# Reviewing substitutions in a minibinder against a Colletotrichum UPF0311 protein

The binder covered a surface of the Colletotrichum UPF0311 protein made of strands and their adjoining loops, where glycines and small polar side chains lay among hydrophobic and charged groups. The starting design, a 78-residue minibinder, met this surface mainly with its second helix.

Target sequence: MLPSNIFNLATAGLLSSFAAVANAVPTHKDAGPLVPNAELLFQLKMTLGQSVNFGVGPRGNRFSDPITGGSFEGPKLTGVVLPVGADWGLLDARGQFEAITLFQFQTNDGANIFVRAEGPAPNGKGILYLTLETGVDAYYWVNQLMIVGVTNVERDQGFVTIDAWVLSRADAD

Starting binder sequence: QRAVVSASPVIRQLRALYESGDPEFAEWFFNAYERYAAAREAALEEQLEDDPDDPSIRRQLEEIRELRAALEEFRRER

In silico complex, binder last:
Amino acid sequence: MLPSNIFNLATAGLLSSFAAVANAVPTHKDAGPLVPNAELLFQLKMTLGQSVNFGVGPRGNRFSDPITGGSFEGPKLTGVVLPVGADWGLLDARGQFEAITLFQFQTNDGANIFVRAEGPAPNGKGILYLTLETGVDAYYWVNQLMIVGVTNVERDQGFVTIDAWVLSRADAD
Amino acid sequence: QRAVVSASPVIRQLRALYESGDPEFAEWFFNAYERYAAAREAALEEQLEDDPDDPSIRRQLEEIRELRAALEEFRRER
């Protein structure tokens, strides 16, 4: 009986379900592309006011939804949405929606943070690019973050939710 | 120097959320503003001890106390 026949059939009974799995795991993890890490920064819920429709201009149908309040809650960042700002959304000639939202946070300890959110949100569901900006020392660390927001627009109910995630390199500590 | 959230727009939003929205979302919104208002009041009271004559701190403290009172009244009406 040749050992090569046993090794060729080594996975038929015992090995086929276990050895193939063991061999695949170490090499595939080391060889794959770098996958970014994502950590939750905050969950946001905010309310919208009366829309303004600017009609179909050269870039498409522009409108605005004022932001009237809300709250954000996360492990290091919690507070309310100030009632200043809007989404100046665009519905392009192909019916694709793009958000351009500028608004403001105030933390529970009184720090003001400027927020920009932009990107495609087809059918009110998008992943937006977010930036946070402040000069307050305790929150200065937000200026350096690469943030994506998983966004749901519930315009019929007059609110928006955003789950904000900080992206980082998989090889960073 | 830093403003606080005023009572009137918050109460208008809470009423709208309860009338046409999800009551669970409205309750979450209420609790978020209650926590915010309590935290801001405590911080402003501490700041006032350090600078008792600052009219901006006094105005903000008055406004946040008005928000807290309005939230309390809104809860009683429910």
């Amino acid at each position: 009986m040749l050992p090569s026949n046993i090794f060729n059939l080594a996975t038929a009974g015992l090995l086929s379900s276990f050895a193939a799995v063991a061999n695949a795991v170490p090499t595939h993890k080391d060889a794959g592309p770098l996958v970014p890490n994502a950590e939750l920064l905050f969950q946001l819920k905010m309310t919208l006011g009366q829309s303004v429709n600017f009609g179909v201009g050269p870039r498409g149908n522009r409108f605005s939804d004022p932001i009237t309040g809300g709250s954000f809650e996360g492990p290091k960042l919690t507070g309310v949405v100030l009632p200043v700002g809007a989404d100046w959304g665009l519905l392009d000639a192909r019916g694709q929606f793009e958000a351009i939202t500028l608004f403001q946070f105030q933390t529970n300890d009184g720090a003001n943070i400027f927020v920009r959110a932009e990107g495609p949100a087809p059918n009110g569901k998008g992943i937006l690019y977010l930036t946070l900006e402040t000069g307050v020392d305790a929150y200065y660390w937000v200026n350096q973050l690469m943030i994506v927001g998983v966004t749901n627009v519930e315009r019929d109910q007059g609110f928006v939710t955003i789950d904000a995630w900080v992206l980082s390199r998989a090889d960073a500590d | 120097q830093r403003a606080v959230v005023s009572a009137s727009p918050v109460i208008r939003q809470l009423r709208a959320l309860y009338e046409s929205g999800d009551p669970e979302f409205a309750e979450w919104f209420f609790n978020a503003y209650e926590r915010y208002a309590a935290a801001r009041e405590a911080a402003l009271e501490e700041q006032l001890e350090d600078d008792p004559d600052d009219p901006s701190i006094r105005r903000q403290l008055e406004e946040i106390r008005e928000l807290r009172a309005a939230l309390e009244e809104f809860r009683r009406e429910r």

All structures and outcomes here were computed rather than measured, so they may be mistaken.

## Round 1: Ala3Ser + Phe25Gln

The binder's Ala3, in the N-terminal loop, made a backbone hydrogen bond to target Gln106, while Phe25 in helix 2 rested on target Lys45 and Phe159. Modelling the pair suggested much better binding, and it became the best design so far.

Ser3 kept the backbone bond, and Gln25 retained only Phe159. Elsewhere, binder Pro9 reached target Pro83 and binder Gln13 bonded to target Thr68. Removing a bulky ring may have let the helices settle differently, though neither substitution was tested alone.

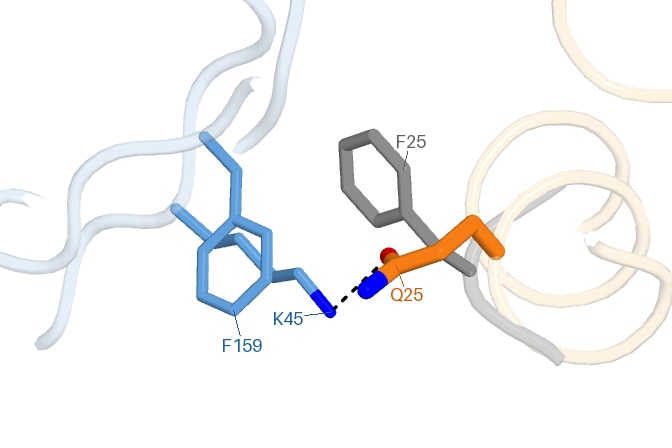
Phe25Gln near Lys45 and Phe159, with the old binder overlaid on the new pose, the old side chain gray, the new one orange and target residues blue. The close-ups each come from a single predicted structure, whose polar contacts are dashed; the description keeps to bonds found in a majority of the models.

## Round 2: Phe29Leu

Binder Phe29, in helix 2, lay against target Thr47 and Gly69. Under Phe29Leu, the interface was predicted to weaken, and the substitution was dropped.

Leu29 touched Gly70 instead, binder Trp28 left Thr47, and binder Tyr33 lost its hydrogen bond to the Gly70 backbone. With Trp28 as its neighbour, leucine probably covered this glycine-rich patch less well than a flat ring.

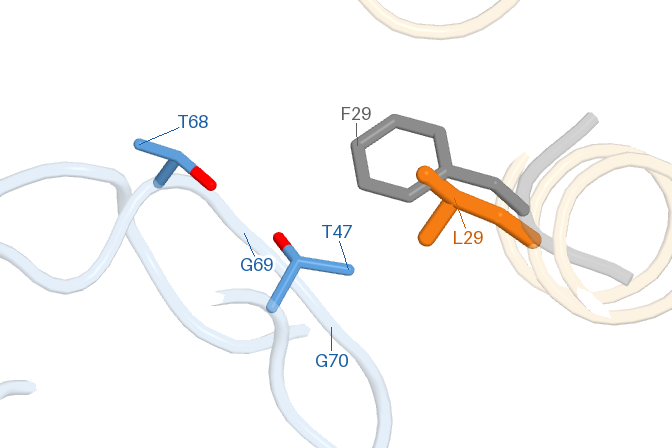
Phe29Leu beside target Thr47, Thr68, Gly69 and Gly70.

## Round 3: Trp28Phe + Ala32Ser

In helix 2, Trp28 contacted target Lys45, Thr47 and Gly70, and Ala32 only grazed target Ser71 and Val80. Predicted affinity was essentially unaltered, so neither substitution was kept.

Phe28 held only Lys45, while Ser32 hydrogen-bonded to Ser71. The new polar contact may have offset the reduced packing.

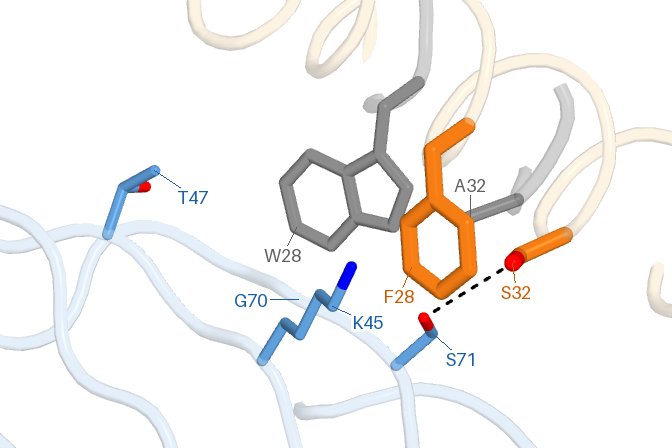
Trp28Phe + Ala32Ser with target Lys45, Thr47, Gly70 and Ser71.

## Round 4: Asp22Arg

Binder Asp22, in the loop between the helices, had no lasting contact with the target. The calculation for Asp22Arg suggested better binding, and it was carried forward.

Arg22 lay along target Gln157 and hydrogen-bonded to both its side chain and its backbone. Arginine's length and hydrogen-bond donors probably reached a loop that the short aspartate could not.

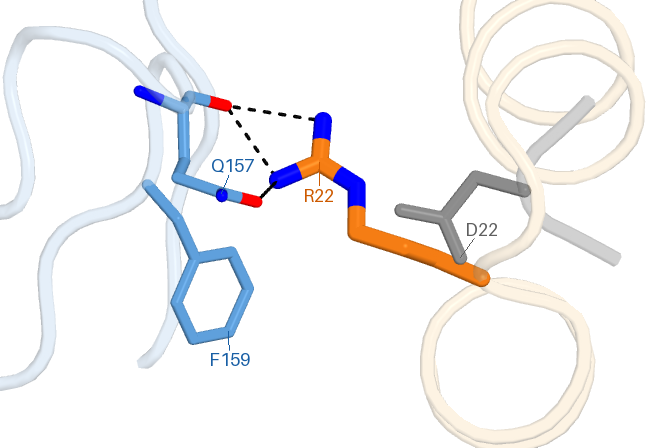
Asp22Arg near target Gln157 and Phe159.

## Round 5: Phe30Leu

Binder Phe30 sat in helix 2 without consistently touching the target. Under Phe30Leu, the modelled interface was neither stronger nor weaker, and phenylalanine stayed.

Leu30 also remained clear of the target, which likely explained why the exchange mattered so little.

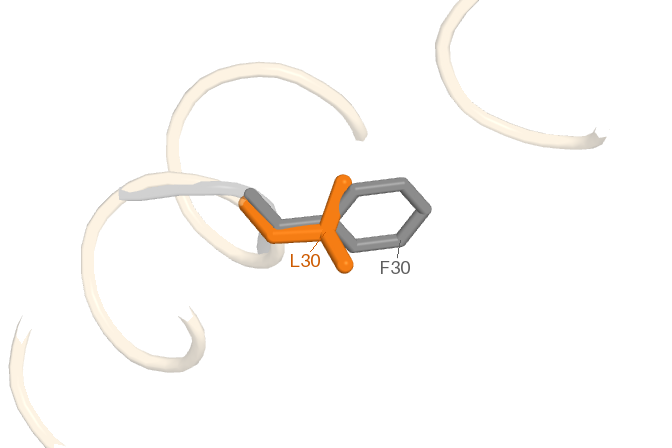
Phe30Leu, with no target residue close enough to be drawn.

## Round 6: Tyr33His + Arg40Thr

In helix 2, Tyr33 bonded to the backbone of target Gly70 and leaned on Val80. Arg40 bonded to target Gln106 and lay across Asp109 and Gly110. Predicted affinity was severely compromised, and the pair was discarded.

The variant could not be placed reliably on the target. Shortening both side chains may have removed two anchors at once.

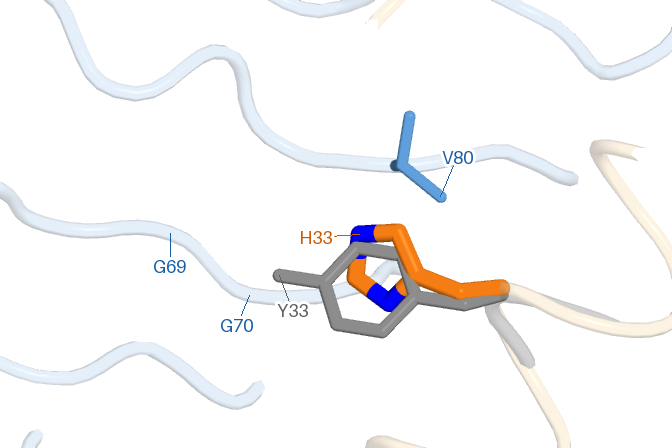
Tyr33His overlaid on the earlier design's pose, near target Gly69, Gly70 and Val80.

## Round 7: Tyr33Arg

This round changed only Tyr33, the binder's link to target Gly70 and Val80. Modelling suggested much poorer binding, so tyrosine remained.

Arg33 kept the Gly70 bond and added one to target Ser71, but gave up Val80, and binder Pro9 left target Pro83. Hydrogen bonding apparently could not replace a large aromatic ring against the hydrophobic valine.

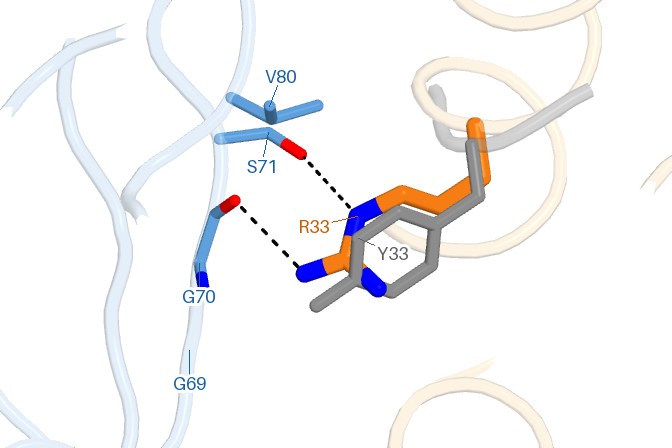
Tyr33Arg among target Gly69, Gly70, Ser71 and Val80.

## Round 8: Phe29Tyr + Arg40Ile

In the best design so far, Phe29 covered target Lys45, Met46, Thr47, Gly70 and Phe159, while Arg40 engaged Gln106, Asp109 and Gly110. Under this pair, the interface was expected to weaken, and it was set aside.

Tyr29 contacted Thr47 and Gly69 and bonded to the Thr68 backbone, whereas Ile40 kept only Asp109. The hydroxyl may have drawn the ring from its broader seat, and isoleucine could not replace arginine's hydrogen bond.

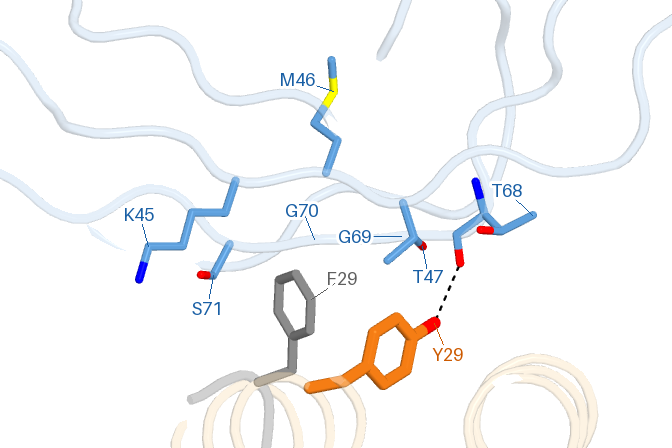
Phe29Tyr near target Lys45, Met46, Thr47, Thr68, Gly69 and Gly70.

## Round 9: Gln25Trp + Arg40Ala

Binder Gln25 rested on target Phe159, and Arg40 still held the region from Gln106 to Gly110. Computed affinity was compromised, and neither substitution was retained.

Trp25 spread over target Lys45, Phe159 and Thr161, but Ala40 merely brushed Asn108. Either the lost arginine outweighed the added packing, or a large ring was itself unhelpful at position 25.

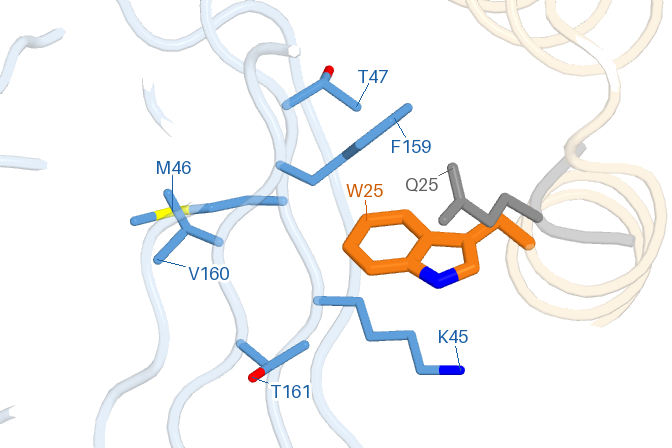
Gln25Trp against target Lys45, Thr47, Phe159 and Thr161.

## Round 10: Pro9Ser + Gln25Ser + Arg35Met

Pro9 in helix 1 touched target Pro83, Gln25 touched Phe159, and Arg35 in helix 2 skimmed Glu73 and Asn108. The prediction suggested poorer binding, leaving the best design so far unchanged.

Both serines kept their predecessors' partners, Ser25 added a bond to the backbone of target Gln157, and Met35 stayed marginal. These contacts did not explain the decline.

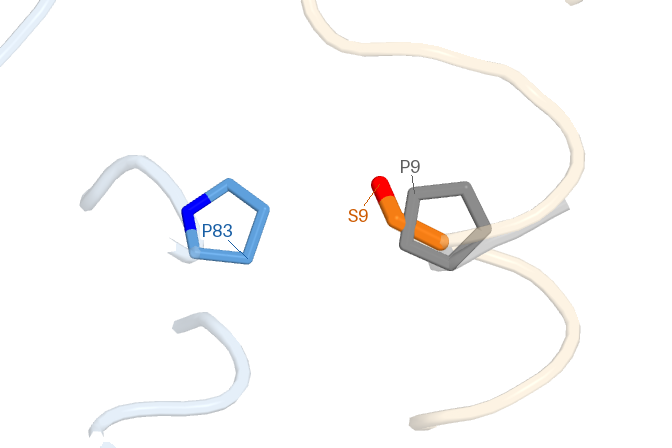
Pro9Ser beside target Pro83.

## Round 11: Val4Phe

Binder Val4, in the N-terminal loop, made only glancing contact with target Gln106. Under Val4Phe, the modelled interface became far weaker, and valine was kept.

Phe4 only brushed target Leu82 and Gln106. The ring may have been awkward to accommodate, but the contacts showed no clear cause.

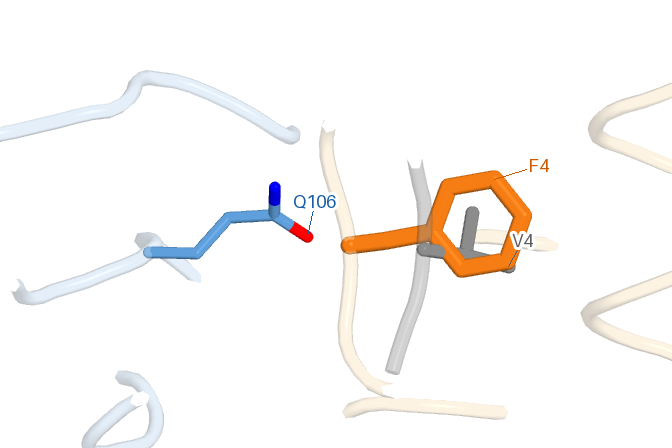
Val4Phe near target Gln106.

## Round 12: Phe29Val + Tyr36Lys + Arg40Tyr

Along helix 2, Phe29 covered the patch around target Thr47, Tyr36 lay on Val80 and Asn108 and bonded to Gln106, and Arg40 reached Gln106, Asp109 and Gly110. Predicted affinity fell sharply, and the variant was dropped.

No dependable binding arrangement emerged. Replacing so much of the helix's contact face probably removed too much support, with no one substitution identifiable as the cause.

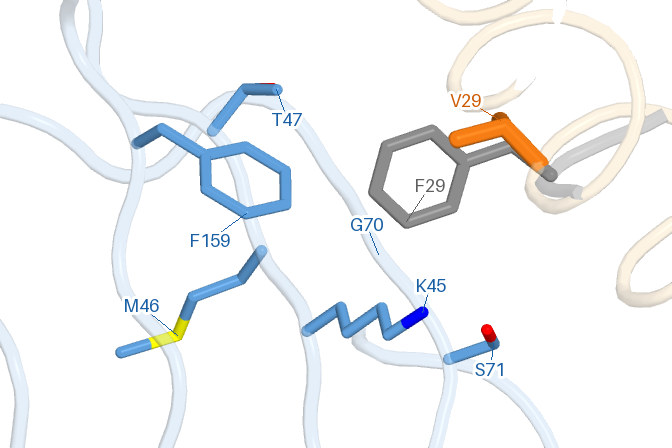
Phe29Val overlaid on the earlier design's pose, near target Lys45, Met46, Thr47, Gly70 and Phe159.

## Round 13: Glu19Ala + Trp28Phe + Phe29Leu

Glu19 in helix 1 had no regular target partner. Trp28 now touched only target Lys45, while Phe29 spanned Lys45, Met46, Thr47, Gly70 and Phe159. Modelling suggested better binding, and all three substitutions entered the best design so far.

The binder shifted on the target. Phe28 covered Lys45, Thr47, Gly70 and Phe159, Leu29 met Thr47 and Gly69, and binder Arg2 formed a salt bridge with target Asp109. Ala19 stayed out of contact.

Neither Trp28Phe nor Phe29Leu had helped in its earlier setting. Together they may have let the ring at 28 take over much of the seat vacated at 29, although a contribution from Glu19Ala could not be excluded.

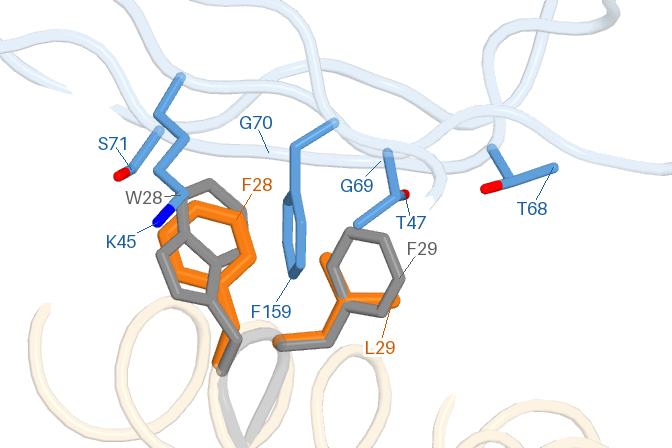
Trp28Phe + Phe29Leu near target Lys45, Thr47, Gly69, Gly70 and Phe159, with the old binder overlaid on the new pose.

## Round 14: Glu24Ser + Leu29Phe + Arg35His

In helix 2, Leu29 contacted target Thr47 and Gly69, while Glu24 grazed Phe159 and Arg35 grazed Ser71. Under these substitutions, the interface was predicted to become much weaker, and they were discarded.

Phe29 kept only Gly69, and Ser24 and His35 remained peripheral. Binder Gln13 and Gln25 lost their bonds to the backbones of target Thr68 and Leu48. A second ring beside Phe28 may have disturbed the fit, though that pairing had been tolerated in round 3, and the other substitutions could have contributed.

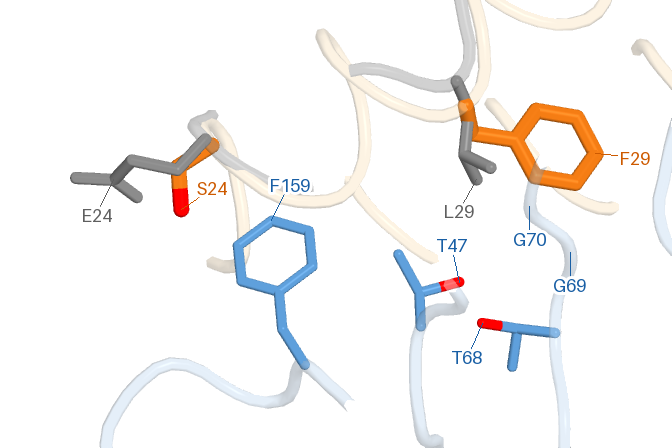
Leu29Phe + Glu24Ser with target Thr47, Thr68, Gly69, Gly70 and Phe159.

## Round 15: Arg2Leu + Arg22Gln + Tyr36Thr

Arg2, in the N-terminal loop, made a salt bridge and a backbone bond to target Asp109 and lay over Gly110, Ala111 and Val136. Arg22 no longer held the target steadily, and Tyr36 engaged Val80, Gln106 and Asn108. Expected affinity was badly compromised, so the variant was not pursued.

Leu2 retained some packing but lost the polar links and Val136. Thr36 traded the Gln106 bond for one to Asn108, and Gln22 found no partner. Losing the charge pair and the tyrosine ring could each have been costly.

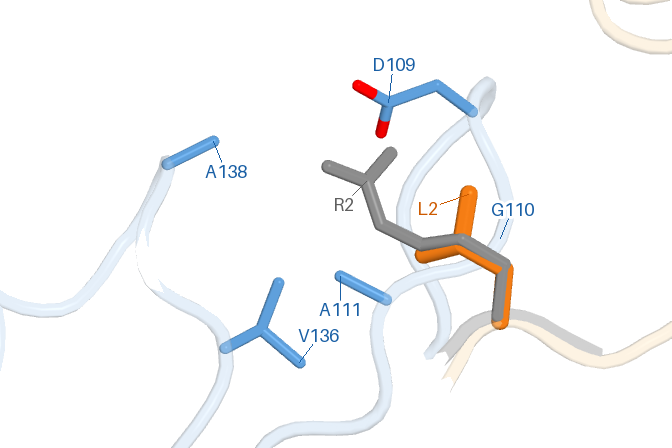
Arg2Leu near target Asp109, Gly110, Ala111 and Val136.

## Round 16: Gln1Met + Phe28Leu

The binder's N-terminal Gln1 lightly touched target Gly110 and Val136, and Phe28 covered Lys45, Thr47, Gly70 and Phe159. The calculation suggested poorer binding, and both original residues stayed.

Met1 had no stable contact, Leu28 lost Thr47 and Gly70, and binder Arg2 lost its salt bridge. Leucine was probably too small to span the patch, though Met1 might also have unsettled its neighbour.

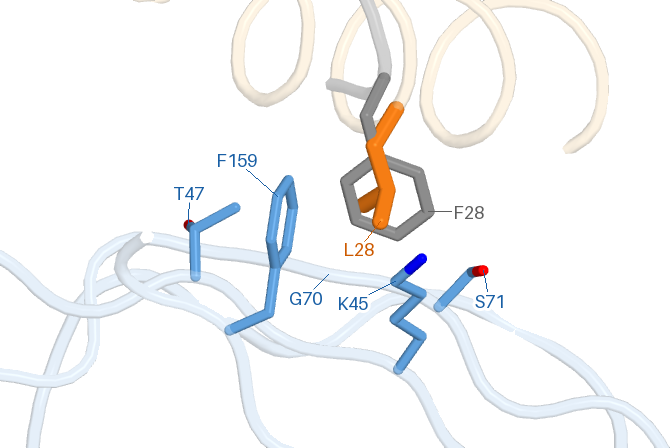
Phe28Leu among target Lys45, Thr47, Gly70 and Phe159.

## Round 17: Gln13Ala + Arg40Gln

Gln13 in helix 1 bonded to the backbone of target Thr68, while Arg40 bonded to the Asp109 backbone and lay on Asp109 and Gly110. Under this pair, the computed interface became far weaker, and it was dropped.

Ala13 touched Thr68 without hydrogen bonding, Gln40 only skimmed the region from Gln106 to Gly110, and binder Arg2 lost its salt bridge. Polar anchors on both helices appeared to have loosened together.

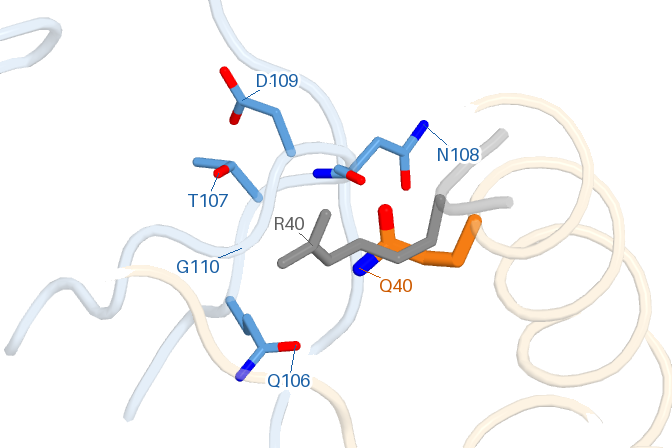
Arg40Gln near target Gln106, Asn108, Asp109 and Gly110.

## The resulting design and what the predictions favored

The best design overall came from round 13 and carried Ala3Ser + Glu19Ala + Asp22Arg + Phe25Gln + Trp28Phe + Phe29Leu. It was predicted to bind far better than the starting design, with a confidently modelled interface.

Final binder sequence: QRSVVSASPVIRQLRALYASGRPEQAEFLFNAYERYAAAREAALEEQLEDDPDDPSIRRQLEEIRELRAALEEFRRER

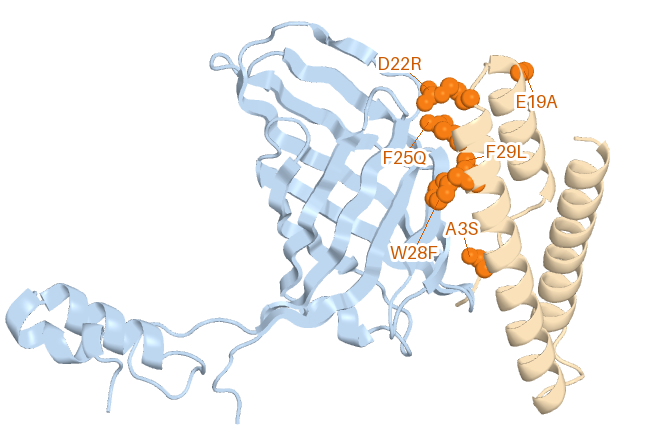
The final complex, with the target pale blue, the binder pale orange and side chains that differ from the start as orange spheres.

Over target Lys45, Thr47, Gly70 and Phe159, the predictions favored a well-seated aromatic ring, best supplied by binder Phe28 with the smaller Leu29 beside it. These positions were best chosen together. Glutamines at binder 13 and 25 suited the nearby target backbone, bonding to Thr68 and to Leu48 and Gly158, respectively.

Around the target's Asp109 loop, the predictions favored long, positively charged side chains at binder 2 and 40. Every variant lacking Arg40 fared worse, although each carried other substitutions too. Binder Ser3 added hydrogen bonds to target Gln106, Gly110 and Asn112, while Tyr36 combined packing on Val80 and Asn108 with a bond to Gln106.

Tyr33 and Arg22 were supported in the earlier pose, but neither held a steady contact in the final one. The predictions argued against phenylalanine at binder position 4, arginine in place of Tyr33, and giving up the aromatic and arginine anchors along helix 2.